Fitting a helical minibinder to a DeoR/GlpR regulator

The site posed a problem of mixed chemistry: nonpolar side chains on the target's helices and strands lay among charged and amide groups. A binder had to cover the greasy patches without leaving polar neighbors cut off from both water and a partner. The target was a DeoR/GlpR transcriptional regulator from Falsibacillus albus, possibly just one domain of it.

Target sequence: MLPIERKKQILSWLRKEGSIKIGEISKRLQVSEMTIYRDLKPLIEQEEVYRTSGGITLRKEAPSLPNHTCTYCHKISLTKFSIQILTLDQEVEHACCAHCGLLRFHDIENDVAQIICKDFLHDTTLNAKTAYYLFNPDLSINCCMPTVLTFGSLKNAQQFQTGFGGNLLSFPDAIVEIKKVMKLNNSCH

Starting binder, 84 residues: SEIERQIEELKEYKKRLDEIFDKSDEYSEEELKRLFLDVLKELAKNDEGMRMIIEKQKGSEAFKIFMAGMNYMDNYIRILKSLQ

Modelled complex:
């Protein structure tokens, strides 16, 4: 089968099915996955089709609109308090706040490739594992309880603690603390 | 901004993988594996998640290594953009 004939067949399947895995295309056509990707690469570059995790789709994914829906509490929140998790299985999970993000991390720790948060004070991303966590400062924010703020700088975190109170913790201690609070809150509706 | 710098760095690694892939007909399976891994191992020097991805792909075919690297970087870029 000529490459142009393969492309036509793949596009025909995409129009009928919406999306399809490269491994499935390889199986149907009895051609290597590498050859299939060579055929599709120009179409991807021209944005005629879009790469997904392991497959191809005709739909331009609404990138991250659902990503404002928290994987843990299901609230929709557009905040700089968000935590993003990238798993070893190539999935991206959004948590609306550090509270939900740390709980999710605890649940799937061995499958986490990256956990990323934002500095509360600066327009920078942080490795959540090295961030500083301020629990329950005296601030009105629209997040899950307890309120948790993340900082890249210990100095900044201490300055906020001085002004607003709260318990300042490292990542390992923050996970322990969130579990304690979760037990108390889980027994209440 | 720092987020934009991180995105551009990841895009450069993706470009290097794409360039190797574009010449894939010139290489054996084992040469492709080595070339893809060389690029990913550079990123892995300062990226624990990439080190874990490389370990997970131990024994995989060259194309699986290529796609795992591309998907990791695509997803990382998606995360960075969501935080802008």
């Amino acid at each position: 089968m000529l490459p142009i004939e393969r492309k036509k067949q793949i596009l025909s399947w995409l129009r009928k099915e919406g999306s399809i895995k490269i491994g499935e295309i390889s199986k149907r056509l009895q051609v290597s996955e590498m050859t299939i990707y060579r055929d599709l690469k120009p179409l991807i570059e021209q944005e005629e089709v879009y790469r997904t995790s392991g497959g191809i789709t005709l739909r331009k994914e609404a990138p991250s609109l659902p990503n404002h829906t928290c994987t843990y509490c299901h609230k929709i929140s557009l905040t700089k308090f968000s935590i993003q998790i990238l798993t070893l299985d190539q999935e991206v999970e959004h948590a609306c706040c550090a509270h939900c993000g740390l709980l999710r991390f605890h649940d799937i720790e061995n499958d986490v490739a990256q956990i990323i948060c934002k500095d509360f004070l600066h327009d920078t991303t942080l490795n959540a594992k090295t961030a500083y966590y301020l629990f329950n400062p005296d601030l009105s924010i629209n997040c899950c309880m307890p309120t948790v703020l993340t900082f890249g700088s210990l100095k900044n975190a201490q300055q906020f603690q001085t002004g607003f109170g709260g318990n300042l913790l490292s990542f390992p201690d923050a996970i322990v603390e969130i579990k304690k609070v979760m037990k108390l809150n889980n027994s209440c509706h | 901004s720092e987020i934009e710098r991180q995105i551009e760095e990841l895009k450069e690694y993706k470009k290097r993988l794409d360039e190797i892939f574009d010449k894939s007909d010139e290489y054996s399976e084992e040469e492709l594996k080595r070339l893809f891994l060389d690029v990913l191992k550079e990123l892995a020097k300062n990226d624990e998640g990439m080190r874990m991805i490389i370990e997970k792909q131990k024994g995989s075919e060259a194309f699986k290594i290529f796609m795992a690297g591309m998907n990791y970087m695509d997803n990382y870029i998606r995360i960075l953009k969501s935080l802008q």

All structures and binding outcomes here were predicted by modeling, and none was measured. Each variant carried one edit to the running best and was compared with it.

Following R78K, in binder helix 4, the complex was predicted to be about equally stable. Arg78 had grazed the target's Val92, whereas lysine formed a salt bridge with the target's Glu61. An exposed ion pair may barely repay the water it displaces. The starting design remained the running best.

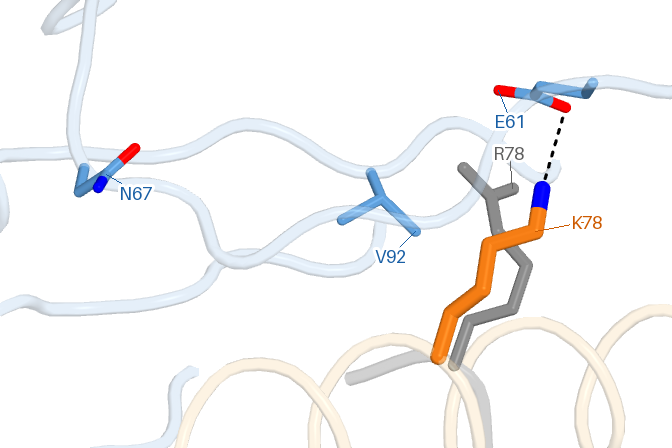
R78K near target Glu61 and Val92, with the old side chain gray, the new one orange and target residues blue. The close-ups each come from a single predicted structure, whose polar contacts are dashed; some don't hold up in repeat predictions, and the text doesn't count them.

I53V, in helix 3, had little effect on predicted binding. Ile53 had rested against the target's Leu88, while the shorter valine only brushed Leu88 and Gln90. A salt bridge from binder Asp25 to target Arg38 also disappeared. Neither loss seemed costly, and Ile53 stayed.

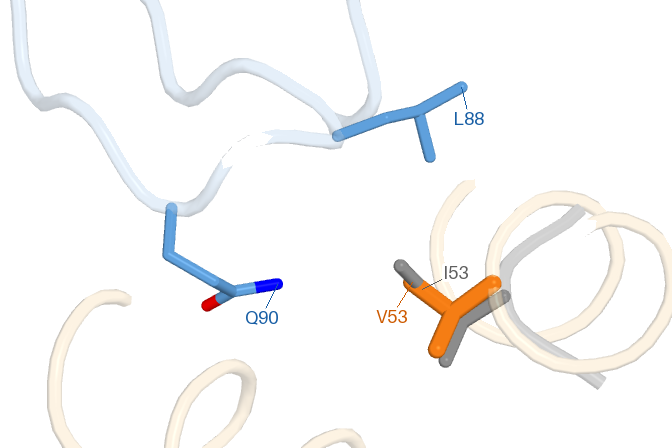
I53V beside target Leu88 and Gln90.

Modeling suggested that, upon Y76H in helix 4, the binder retained its affinity. Tyrosine had lain against the target's Gln114 and Ile116, and histidine kept only Ile116. A smaller ring apparently sufficed, but the edit was not kept.

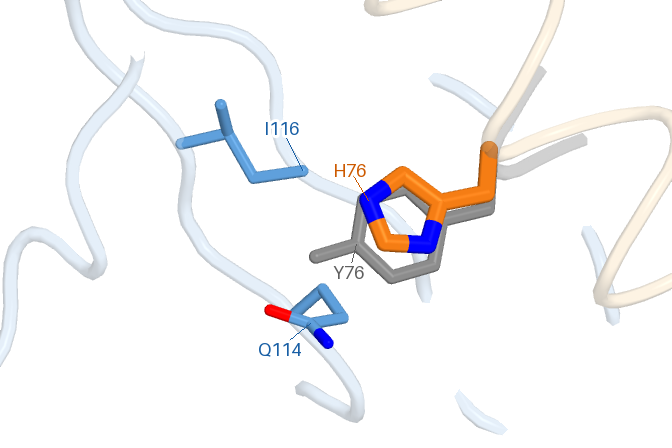
Y76H with target Gln114 and Ile116.

For I79V, also in helix 4, the binding outlook was likely positive. Ile79 had pressed on the target's strand residues Gln84, Leu86, Val92 and Ile116. Valine gave up Leu86, which binder Tyr76 took over, and binder Asn71 gained a hydrogen bond to target Gln90, although binder Tyr72 and Leu83 lost some contacts. Removing a methyl group may have let the helix settle better against the strands. This variant became the running best.

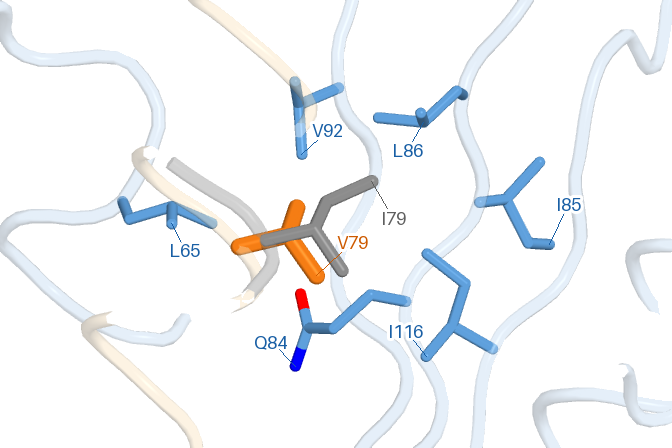
I79V among target Gln84, Leu86, Val92 and Ile116.

Following L80Q, in helix 4, the modeled complex was far less stable. Leucine's packing against the target's Thr125 gave way to a hydrogen bond, but the binder shifted. Its Ile3 and Gln6 left Thr125, and its Lys56 lost a hydrogen bond to the backbone of target Leu88. Leucine probably supplied a nonpolar support that an amide could not replace, and it was retained.

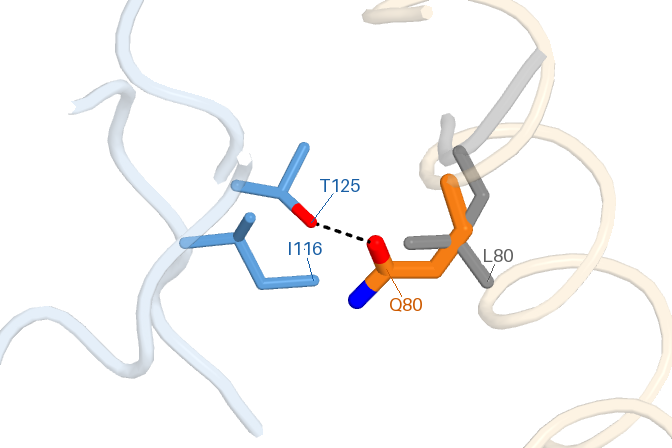
L80Q near target Ile116 and Thr125.

G49S, in helix 3, greatly weakened predicted binding. Glycine had only skimmed the target's Ala113, whereas serine hydrogen-bonded to that residue's backbone and leaned on target Gln114. Binder Tyr72 also met Gln114, but binder Leu80 lost target Thr125, and the Lys56 backbone bond broke again. Even a small side chain may have hindered the helix's close approach, so glycine stayed.

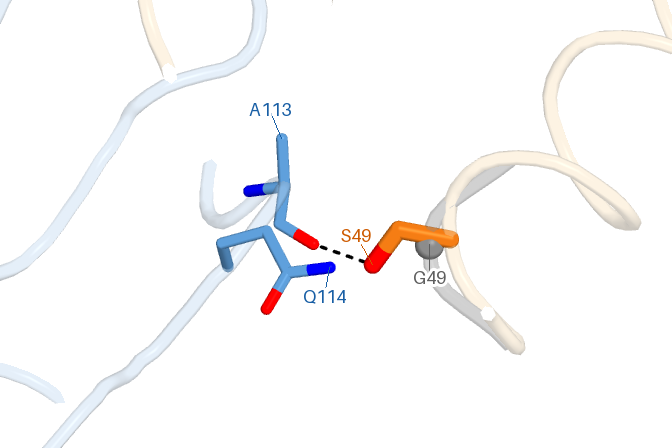
G49S against target Ala113 and Gln114.

Modeling suggested that K56R, in helix 3, left affinity about the same. Arginine kept lysine's salt bridge to the target's Asp89 and added one to Asp111, while packing against target Leu88 replaced the hydrogen bond to its backbone. Either cation seemed to suit these acidic loops, and lysine was kept.

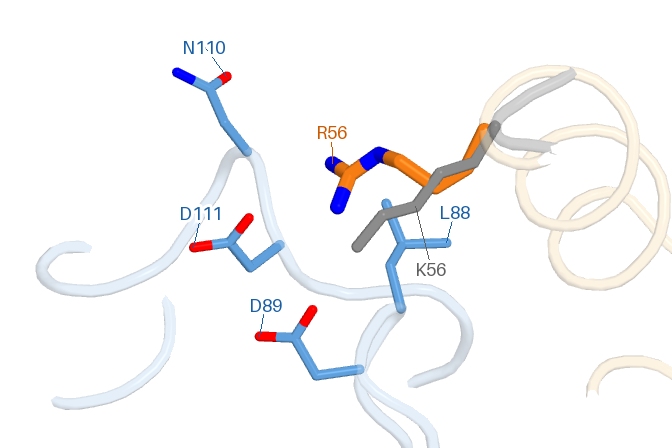
K56R with target Leu88, Asp89 and Asp111.

The binding outlook for L83Q, at the end of helix 4, was likely neutral. Glutamine preserved the backbone hydrogen bond to the target's Lys118 and the contact with Thr125, and also lay against Lys118. Binder Gln6 and Leu80 lost Thr125, and the Lys56 backbone bond vanished, so those losses alone probably did not explain the earlier large drops. The edit was set aside.

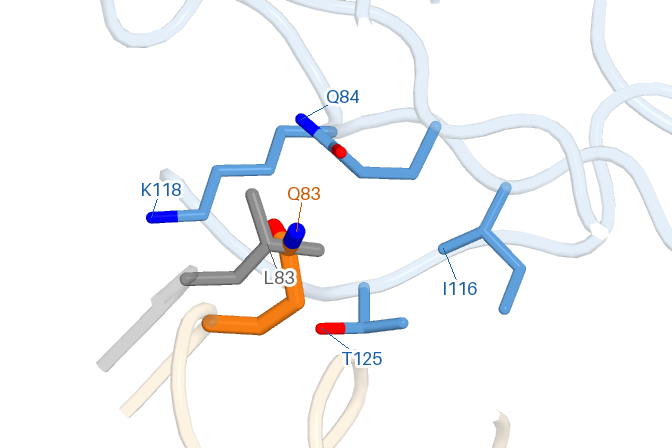
L83Q beside target Lys118 and Thr125.

Following M52L, in helix 3, the complex was predicted to be more stable. Methionine had packed against the target's Leu88, while leucine made only light contact with Leu88, Val112 and Ala113. Elsewhere, binder Arg78 gained a salt bridge to target Glu61. These contacts did not clearly explain the gain, though a less flexible side chain may have helped. The running best now carried both I79V and M52L.

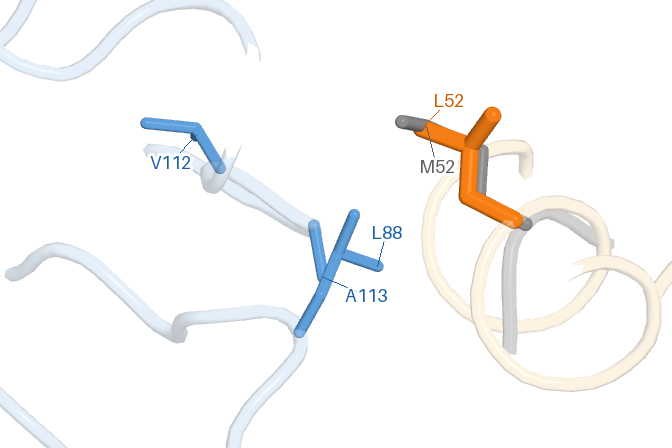
M52L near target Leu88, Val112 and Ala113.

M67W, in helix 4, made little difference to computed binding. Tryptophan kept methionine's contacts with the target's Tyr37 and Arg51, extended to Ile22, Ser53 and Gly55, and hydrogen-bonded to the Ser53 backbone. There was evidently room for the large ring, but filling it brought no clear advantage. Met67 stayed.

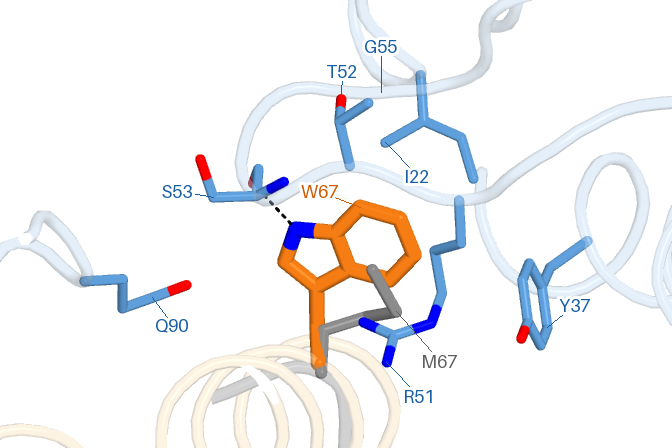
M67W among target Ile22, Tyr37, Arg51, Ser53 and Gly55.

Modeling suggested that, upon F66R in helix 4, the binder lost affinity. Both side chains lay against the target's Tyr37. However, the salt bridge from binder Asp18 to target Lys41 and the packing of binder Met67 on target Arg51 were lost, even as the Asp25 bridge to Arg38 returned. A neutral ring probably suited this spot better than another positive charge near Lys41. Phe66 was retained.

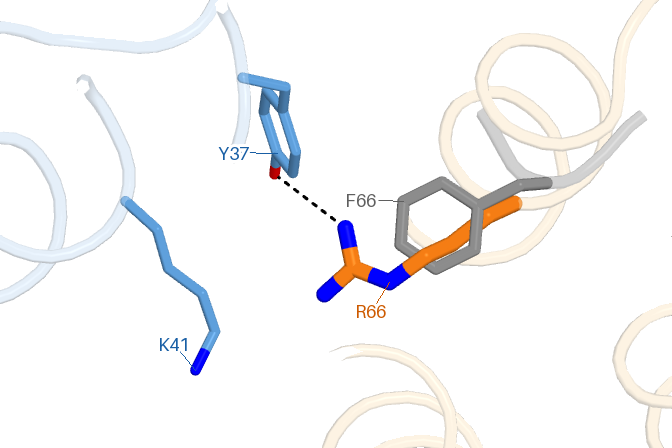
F66R beside target Tyr37 and Lys41.

When K56R was tried on the updated running best, the binding outlook was likely neutral. Like lysine, arginine contacted the target's Leu88 and Asp89, and it again reached Asp111, while binder Arg78 lost its bridge to target Glu61. One ion pair may simply have offset the other, and lysine stayed.

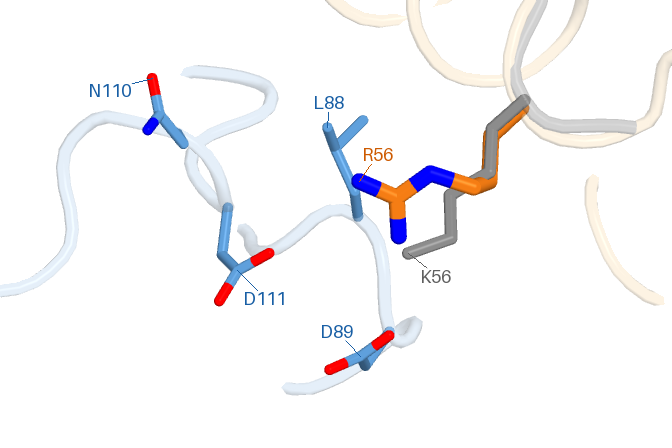
K56R near target Leu88, Asp89 and Asp111.

Following A62K, in helix 4, the modeled complex was about as stable as before. Alanine had made no lasting contact, whereas lysine lay against the target's Met34. The Asp25 bridge to target Arg38 reappeared, but binder Glu61 neared the like-charged target Glu33, and binder Met67 left target Arg51. These changes may have cancelled, and the edit was dropped.

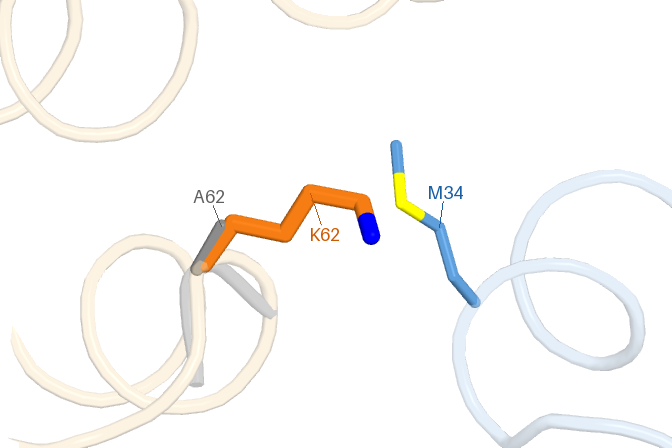
A62K next to target Met34.

Q57Y, in helix 3, had no clear effect on predicted binding. Glutamine had just reached the target's Gln90, while tyrosine hydrogen-bonded to it and to the backbone of target Leu88. Such bonds may only have replaced bonds to water. The running best was unchanged.

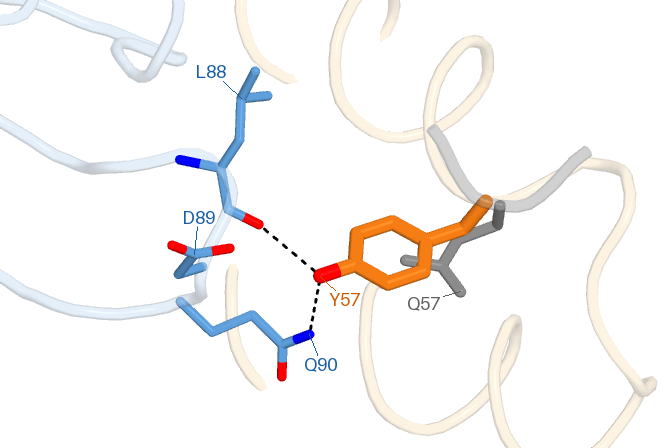
Q57Y with target Leu88 and Gln90.

Modeling suggested that, upon the reversal V79I in helix 4, the binder lost affinity. Isoleucine added the target's Val92 to valine's contacts with Gln84 and Ile116, but binder Tyr76 surrendered target Leu86, which binder Asn75 touched instead. This mirrored the earlier result and supported the inference that the smaller residue let Tyr76 seat better. Val79 stayed.

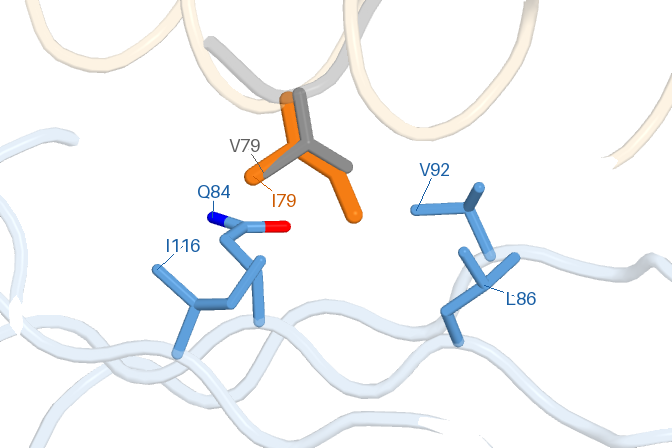
V79I among target Gln84, Leu86, Val92 and Ile116.

For I3T, in helix 1, the binding outlook was likely neutral. Threonine exchanged isoleucine's packing on the target's Thr125 for a hydrogen bond, and binder Leu83 gained contact with target Lys118. This position near the chain's start seemed to accept either chemistry, and the edit was not carried forward.

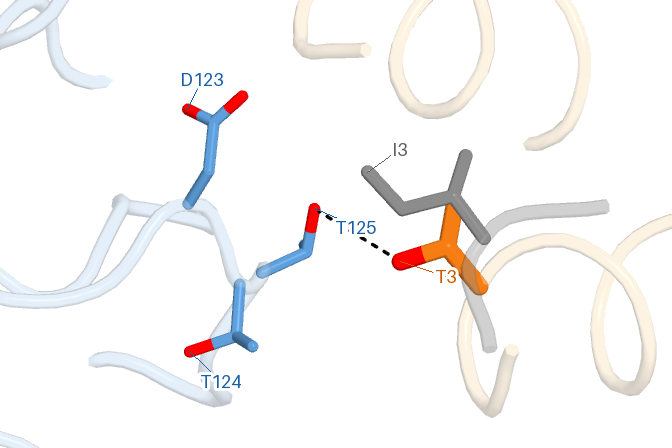
I3T near target Asp123, Thr124 and Thr125.

The best design overall carried I79V and M52L. It had a confidently modeled interface and was predicted to bind far better than the starting design.

Final binder: SEIERQIEELKEYKKRLDEIFDKSDEYSEEELKRLFLDVLKELAKNDEGMRLIIEKQKGSEAFKIFMAGMNYMDNYIRVLKSLQ

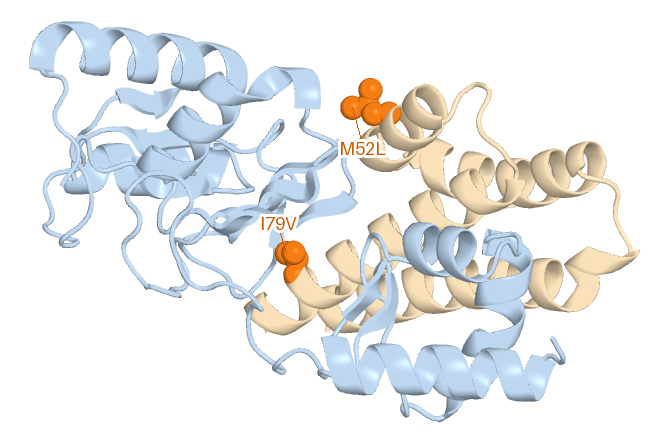
The final complex, with the target pale blue, the binder pale orange and the side chains changed from the start as orange spheres.

On the target's helices, the predictions favored a neutral ring at binder position 66 against target Tyr37. Binder Phe21 and Phe63 also covered Met34 and Tyr37, and binder Asp18, Asp22 and Asp74 paired with target Lys41 and Arg51, though none of these was edited. Across the strands and loops, the predictions favored compact valine at 79, with a ring at 76 against target Ile116. They also favored leucine at 80 against target Thr125, leucine at 52 near target Leu88, and glycine at 49 beside target Ala113. Either lysine or arginine served at 56, opposite target Asp89.

The predictions argued against serine at 49, glutamine at 80, arginine at 66 and the extra bulk of isoleucine at 79. Added hydrogen bonds and salt bridges did not reliably help, and both modeled gains came from small changes in nonpolar shape.